# Mutating a minibinder against a flavin reductase-like protein

The starting design is an 81-residue minibinder set against a flavin reductase-like domain-containing protein from Eubacteriales.

Target sequence: MKEINAEELKGNLIEMINKKWALVTAGDHEKANTMTVSWGSFGEFWSKPVITIYIRPQRYTKQFIDEQKEFSVCMLPEEYRKALTYCGRTSGKDVADKFAGAGLTLDFCGDVPVIKEAGITLICRKMCEGDIDPATFADPEEGAKVYPDKDYHRYYIAEIEKVLVPDEY

Starting design: GVPRLGEVKTPAQMVILLENVDKVFDRDPDMSVSDLKGSLKRRLAEFPGAAEMAAMVDKFTVENVEEAAEKLAKFVRERLL

In silico complex, binder last:
């Protein structure tokens, strides 16, 4: 693994998050959890490269994200697609070791939990966050279809502090 | 196409969704089986046979969700269509 600048990331960022998905991992050395995401954005905010992630209120990983200043976002090689499916469908509340259940290895970058098998790892520091407010939906009918159970996401805008990629990137 | 959970209003739409549950997860891969179970039970509550269908939904697990959803789809098709 080698470190690169965020501007050196290659490929279509929409395809990367929406089609290939990612794992958001948070916690500490005592306890960590991960979940699959397919919604997010990349950009520049406060003169920093950022990622925005969206987390529904009932996700077990949310408490880990809320308790920590940092989290990781990991993109895995295609061979791990079943692991991503498992991590999305399984709540870490319901299993003893979600990483082992997915066939994944918990590792750390400093104190930030990461996925050892990741191809791309983003180390992210929270900058600001907020709850999606249905009163602000430009199309309330479309919003109602997206949130039939009124479980509106919390967004987290986070600085991409470190980008780790394979040595051959 | 395959309706989203929020779009399901009829037994026929429910059958289509249940027969394609893997596409439902692909559209929202952070939706857990627990979330799906809760949402399905709320939507099925307005259909005849709601109690029996809810009991079938209660048996969904991460390991069996696709097979279990297909069994429920067959139940809805045979009972309500």
């Amino acid at each position: 693994m080698k470190e690169i600048n965020a501007e050196e990331l290659k490929g279509n960022l929409i395809e990367m998050i929406n089609k290939k998905w990612a794992l958001v991992t948070a916690g500490d050395h005592e306890k960590a959890n991960t979940m699959t995401v397919s919604w997010g954005s990349f950009g520049e905010f406060w003169s920093k490269p950022v990622i925005t992630i969206y987390i529904r209120p009932q996700r077990y990983t949310k408490q880990f994200i809320d308790e920590q200043k940092e989290f990781s976002v990991c993109m895995l090689p295609e061979e791990y697609r079943k692991a991503l499916t498992y991590c999305g469908r399984t709540s870490g509340k319901d299993v003893a070791d979600k990483f082992a259940g997915a066939g994944l290895t918990l590792d750390f970058c400093g104190d930030v939990p990461v996925i050892k098998e990741a191809g791309i790892t983003l180390i992210c520091r929270k900058m600001c966050e907020g709850d999606i407010d249905p009163a602000t939906f430009a199309d309330p009918e479309e919003g109602a279809k997206v949130y039939p159970d009124k479980d509106y996401h919390r967004y987290y805008i986070a600085e991409i502090e470190k980008v780790l990629v394979p040595d051959e990137y | 196409g395959v309706p989203r959970l929020g779009e399901v209003k009829t037994p026929a739409q429910m059958v289509i969704l249940l027969e394609n549950v893997d596409k439902v997860f692909d559209r929202d891969p952070d939706m857990s089986v627990s979330d799906l179970k809760g949402s399905l039970k709320r939507r099925l509550a307005e259909f005849p046979g709601a109690a029996e269908m809810a009991a079938m939904v209660d048996k969904f697990t991460v390991e069996n969700v696709e097979e279990a959803a297909e069994k429920l789809a067959k139940f809805v098709r045979e009972r309500l269509l």

All structures and binding effects described here are computed, not measured.

The binder's loop residues D28, P29 and D30 lie against target W21, M35, S38, R56 and R59. Binder F25, V33, V62 and E66 gather around target R89, while R42 and R43 in the binder's second helix pair with target D149. Each trial mutates the working design, the best so far, and only improvements are carried forward.

## D to S at position 26, R to E at position 42

Binder D26 grazes target W21, and R42 forms a salt bridge with target D149. How does this double mutant stack up against the working design?

Behind it in predicted binding, with no reliable bound structure. Placing an acid near D149 may cause repulsion, but neither mutation is tested alone.

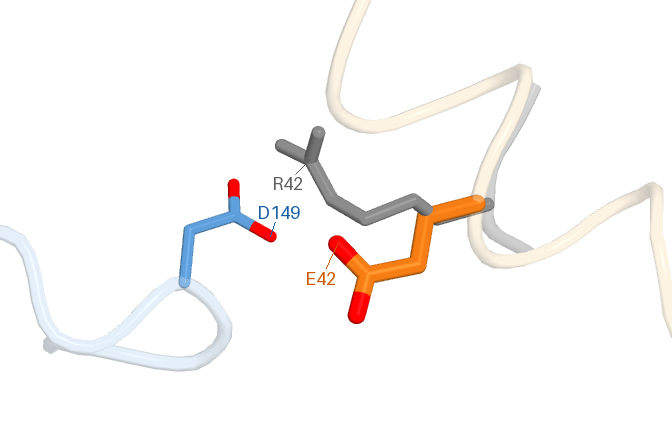
R to E at position 42 beside D149, with the old side chain gray, the new one orange and target residues blue. Each close-up shows one of several predicted models, with close polar atoms joined by dashes; the text goes by what most predictions agree on, which may be fewer bonds.

## R to W at position 42

Binder R42 both packs against target D149 and balances its charge. Does tryptophan here reduce affinity?

Yes, predicted affinity falls. The binder's placement becomes uncertain, plausibly because a bulky, neutral ring cannot replace the charge pair.

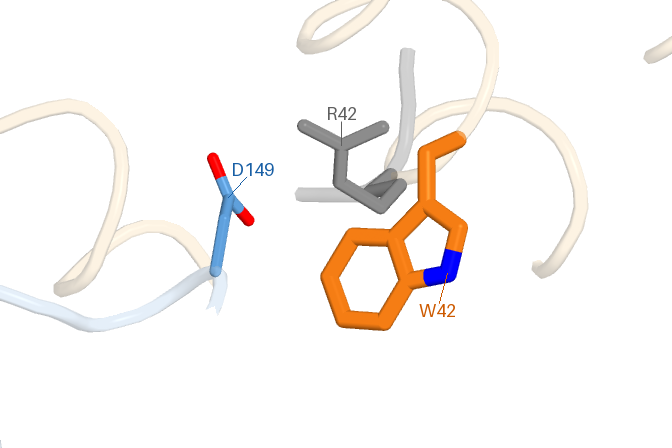
R to W at position 42, beside target D149.

## E to D at position 7, P to T at position 29

Binder E7 rests on target K145, and P29 on target W21 and S38. Are these loop mutations enhancing, neutral or detrimental?

Strongly enhancing, by prediction, and both enter the working design. D7 only skims K145. T29 keeps proline's contacts, adds target T36, and hydrogen-bonds with T36 and S38. Elsewhere, binder R4 pairs with target E142, and binder R27 and D28 engage target W39. Threonine's hydroxyl and backbone NH, both absent from proline, may help, although this trial cannot divide the credit.

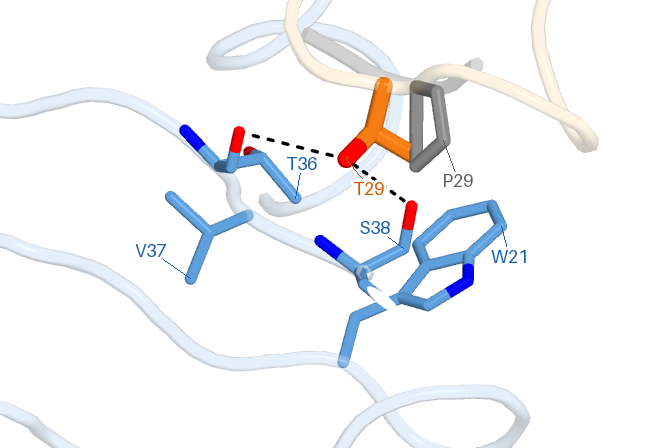
P to T at position 29, with target W21, T36, V37 and S38.

## F to L at position 25

F25, in the binder's first helix, leans on target R89. How does leucine affect the thermodynamic favourability of binding?

It goes up in the model, so L25 stays. Leucine still packs against R89, which gains a salt bridge to binder D26 and packing from binder V33. The smaller side chain may let these neighbours settle closer.

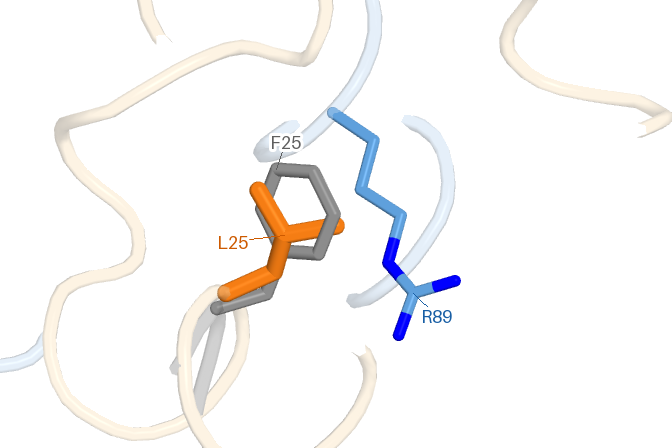
F to L at position 25, beside target R89.

## R to K at position 42

Binder R42 lies against target D149 in a salt bridge. Does lysine favour binding or disfavour it?

It is predicted to disfavour it. K42 keeps the bridge but loses the packing, suggesting that arginine's broad, flat tip matters alongside its charge.

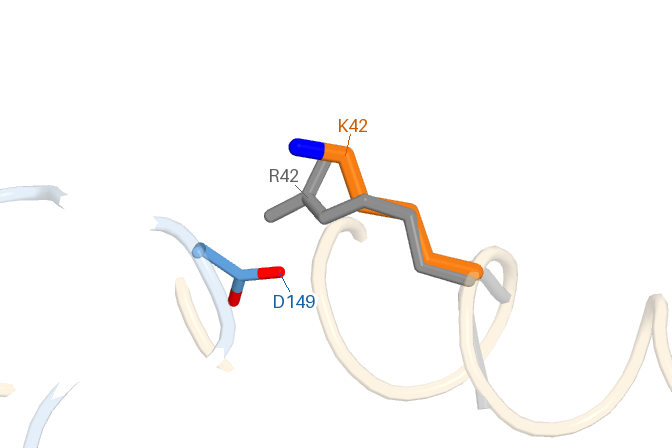
R to K at position 42, beside target D149.

## R to F at position 43

Binder R43 also pairs with target D149. Would a phenylalanine variant be preferred for engaging the target?

No, the working design is expected to bind far better. F43 finds no lasting contact, and binder R42 loses its packing against D149. New contacts with target R56 and R59 apparently cannot make up for the missing charge pair.

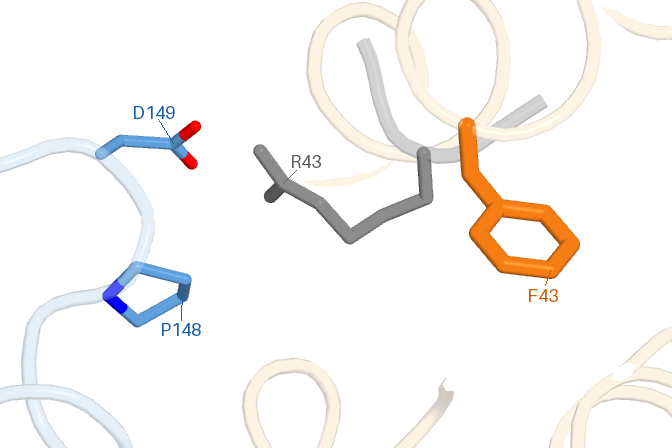
R to F at position 43, with target P148 and D149.

## T to N at position 29

Binder T29 touches target W21 and hydrogen-bonds with target T36, S38 and R59. How does asparagine compare?

Roughly level in predicted binding, so T29 remains. N29 packs against target W21, T36 and V37 but lacks the bonds to T36 and S38. Other contacts shift too, and new hydrogen bonds, from binder D28 to target S38 and binder S34 to target K93, may offset the losses.

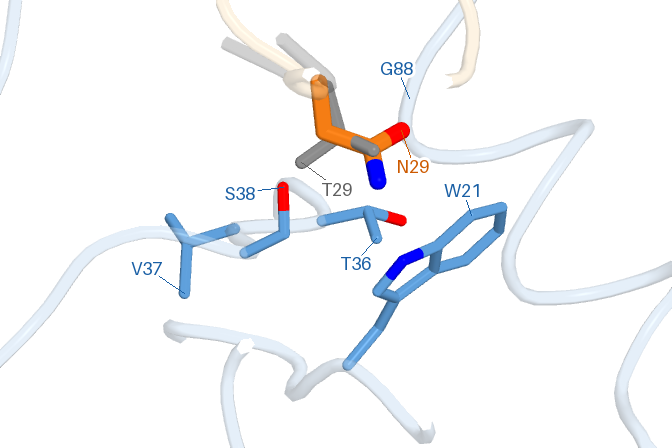
T to N at position 29, with target W21, T36, V37, S38 and G88.

## G to S at position 6

G6, in a binder loop, brushes target K145 and P148. Does serine reduce affinity?

Yes, computed affinity drops sharply. S6 packs against both and hydrogen-bonds to the K145 backbone, but binder R4 loses its salt bridge with target E142. Glycine may allow a loop shape that supports this bridge.

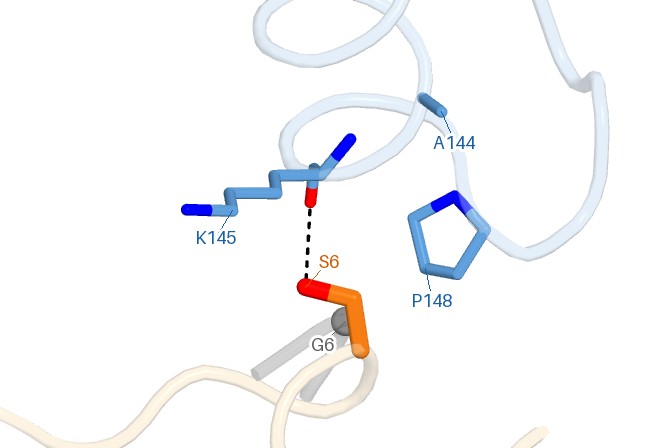
G to S at position 6, with target A144, K145 and P148.

## L to A at position 25

Binder L25 sits against target R89. Is alanine enhancing, neutral or detrimental?

Detrimental to predicted affinity. A25 hardly reaches R89, so a methyl group is probably too short to support the arginine's side chain.

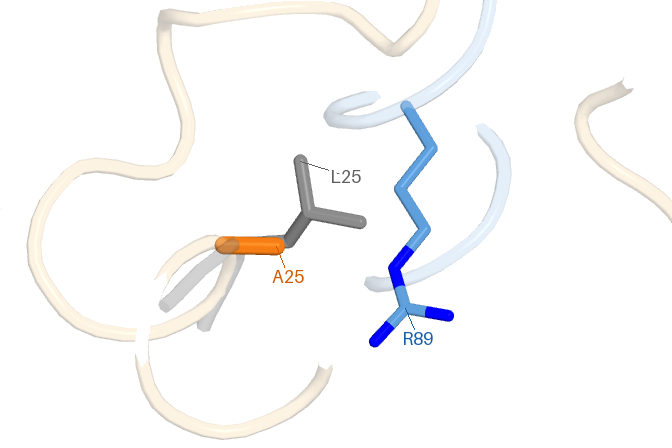
L to A at position 25, beside target R89.

## D to L at position 22

D22, in the binder's first helix, makes only glancing contact with target R89. What does leucine do to the favourability of binding?

It goes down steeply in the model. L22 is just as peripheral, while binder V33 loses its packing against R89 and contacts around target Q58 and R59 shift. Negative charge near R89 may help at a distance, but the direct contacts do not explain so large a loss.

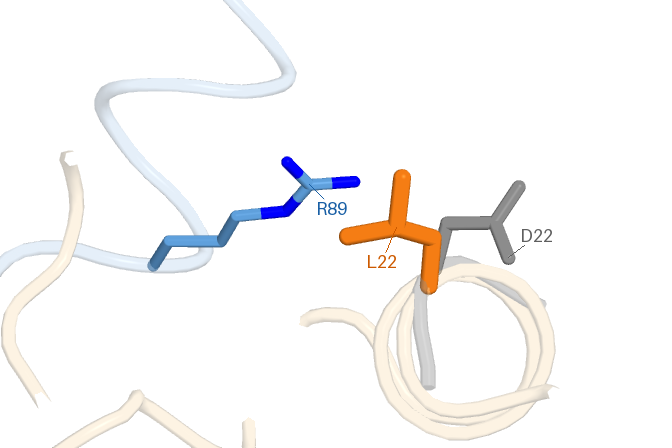
D to L at position 22, beside target R89.

## L to E at position 25

Binder L25 offers target R89 a nonpolar surface. Does glutamate favour binding or disfavour it?

It strongly disfavours predicted binding, and no dependable arrangement emerges. Although an acid could in principle pair with arginine, this position seems to need hydrophobic packing.

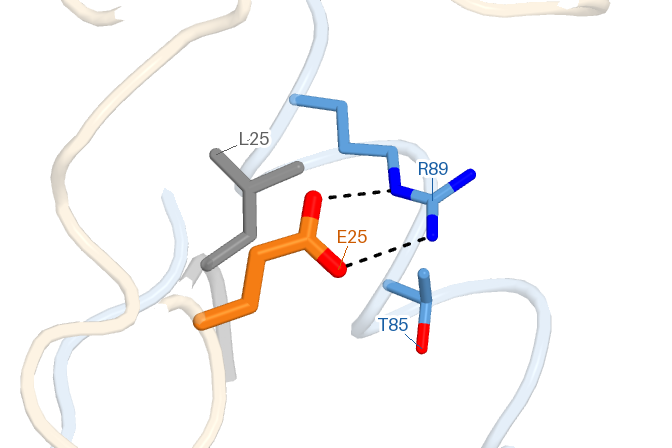
L to E at position 25, with target T85 and R89.

## D to E at position 28

Binder D28 rests on target W39 and pairs with target R56. Would a glutamate variant be preferred over the working design?

Yes, it is predicted to bind better, and E28 is kept. It retains these contacts and adds a salt bridge to target R59, probably through its longer reach. Neighbouring binder residues gain hydrogen bonds with target T36, V37 and S38, though binder D30 lets go of R56.

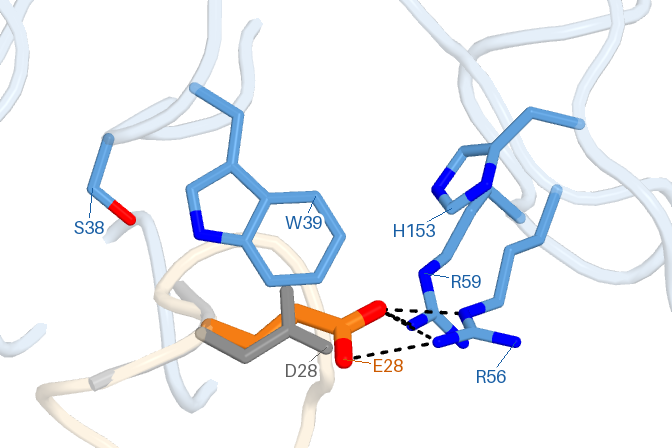
D to E at position 28, with target S38, W39, R56, R59 and H153.

## T to P at position 29

Binder T29 now hydrogen-bonds to the backbone of target T36, V37 and S38. How does a return to proline stack up?

Behind the working design in modelled binding. P29 packs in the same place without those bonds, and binder R27 loses its backbone bonds to target S38 and W39. Since asparagine is tolerated earlier, the cost may lie in proline restricting the whole loop's hydrogen bonding.

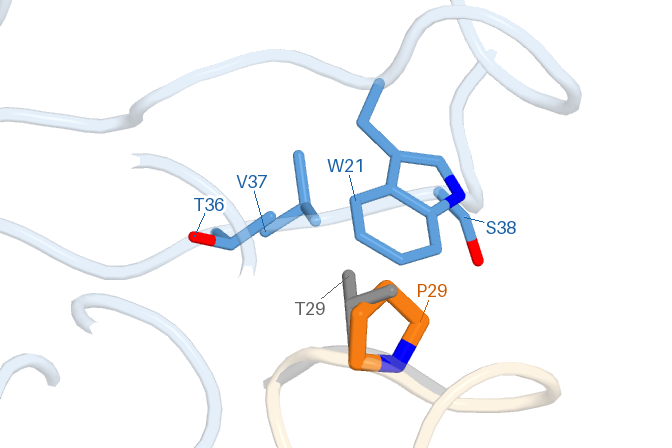
T to P at position 29, with target W21, T36, V37 and S38.

## D to S at position 26, E to L at position 66

Binder D26 touches target W21, and both it and E66, in the fourth helix, form salt bridges with target R89. Does replacing them reduce affinity?

Yes, predicted affinity falls a long way, leaving no trustworthy bound structure. Stripping acidic partners from R89 is a likely cause, though each mutation's share is unknown.

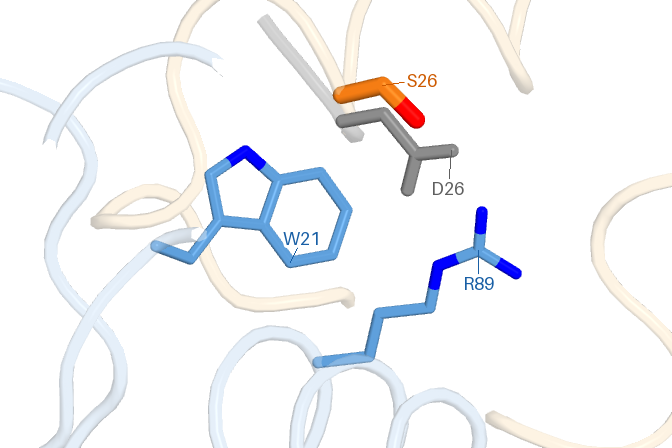
D to S at position 26, with target W21 and R89.

## D to L at position 30, M to D at position 31

Binder D30 contacts target M35 and T36 and pairs with target R59, against which binder M31 also packs. Are these mutations together enhancing, neutral or detrimental?

Severely detrimental, by prediction, and the binder cannot be placed reliably. An acid moved one position along may miss R59, or the lost methionine packing may matter.

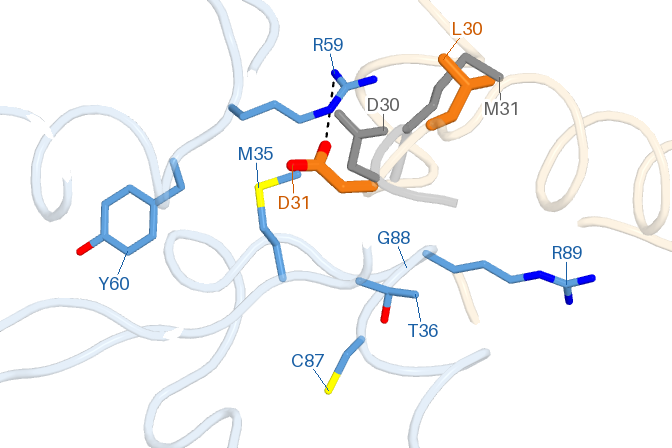
D to L at position 30 and M to D at position 31, with target residues including M35, T36, R59 and R89.

## T to P at position 29, R to Q at position 43

Binder T29 bonds along target T36 to S38, while R43 touches target P148 and pairs with D149. How do these mutations affect the favourability of binding?

It is computed to go down greatly. P29 packs without hydrogen bonds, and Q43 merely brushes P148. The loss exceeds that from proline alone, suggesting an added cost from removing the R43 salt bridge.

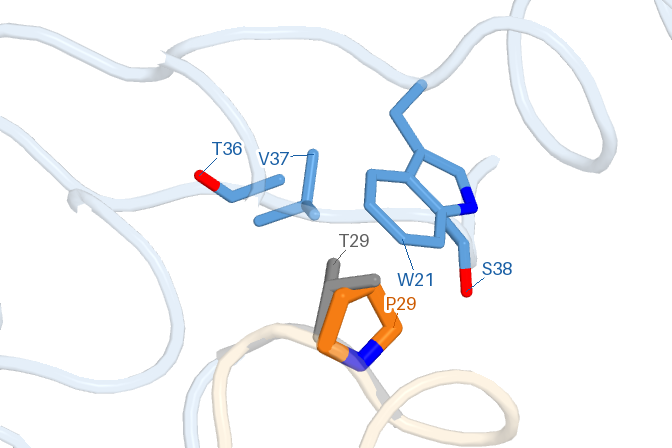
T to P at position 29, with target W21, T36, V37 and S38.

## S to D at position 32, R to H at position 42

Binder loop residue S32 lies against target R89 and S91, and R42 pairs with target D149. Do these mutations favour binding or disfavour it?

They heavily disfavour it in the model. D32 gains a salt bridge to target R59 as binder E28 loses its own, and H42 makes only a hydrogen bond to D149. Competition for R59 and a weaker hold on D149 could both contribute.

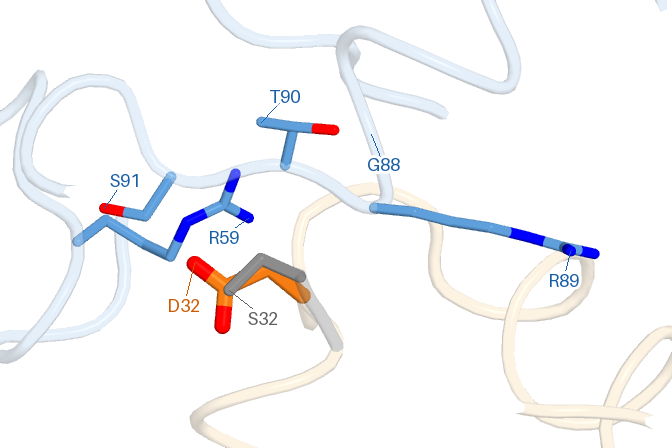
S to D at position 32, with target R59, G88, R89, T90 and S91.

## R to E at position 4, D to F at position 30

Binder R4 forms a salt bridge with target E142, as does binder D30 with target R59. Would this double mutant be preferred?

No, the working design is predicted to bind much better, and the variant has no convincing bound arrangement. Repulsion from E142, a bulky ring in place of R59's partner, or both may be responsible.

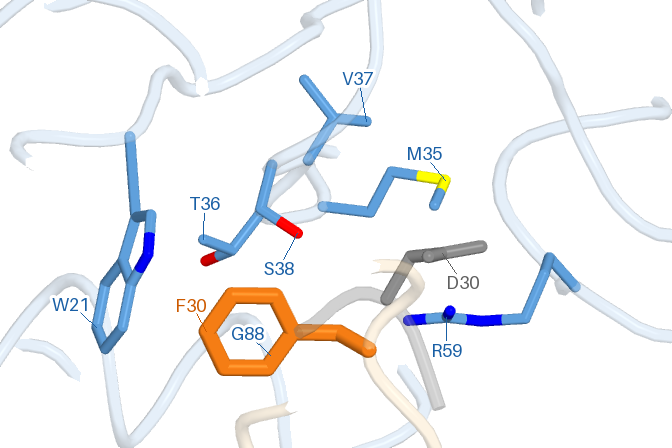
D to F at position 30, with target residues including W21, M35, T36 and R59.

## The final design and what the target wants

The best design carries E to D at position 7, F to L at position 25, D to E at position 28 and P to T at position 29. Its interface is confidently modelled, and it is predicted to bind far better than the start.

Final design: GVPRLGDVKTPAQMVILLENVDKVLDRETDMSVSDLKGSLKRRLAEFPGAAEMAAMVDKFTVENVEEAAEKLAKFVRERLL

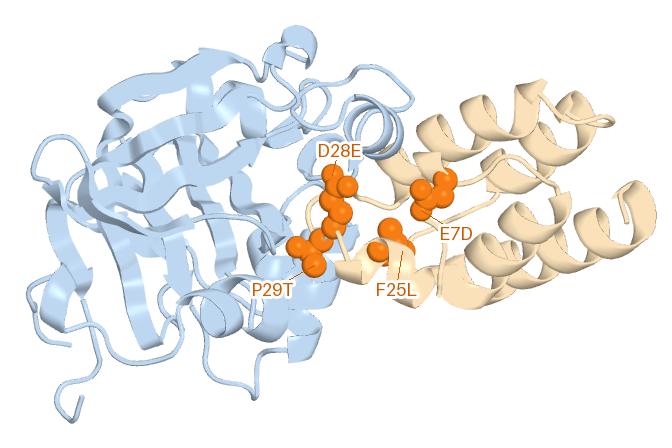
The final complex, with the target pale blue, the binder pale orange and side chains that differ from the start as orange spheres.

The predictions favour a binder loop that hydrogen-bonds along target T36 to W39 and offers acids to target R56 and R59. Glutamate suits position 28 better than aspartate, and position 29 prefers a small polar residue: threonine beats proline, and asparagine is about level with threonine where tested. Binder D30 looks worth keeping, though it is only changed alongside other residues.

Around target R89, they favour a medium-sized hydrophobic side chain at binder position 25, with leucine ahead of phenylalanine, alanine and especially glutamate. Nearby they favour aspartate at 22 and, on evidence from paired mutations, acids at 26 and 66.

Facing target D149, they favour arginine at binder positions 42 and 43, and even lysine falls short at 42. Glycine is preferred to serine at 6, perhaps to keep binder R4 on target E142. The changes to avoid are those that break these charge pairs without compensation or restrict the central loop's hydrogen bonding, even when the new side chain makes contacts of its own.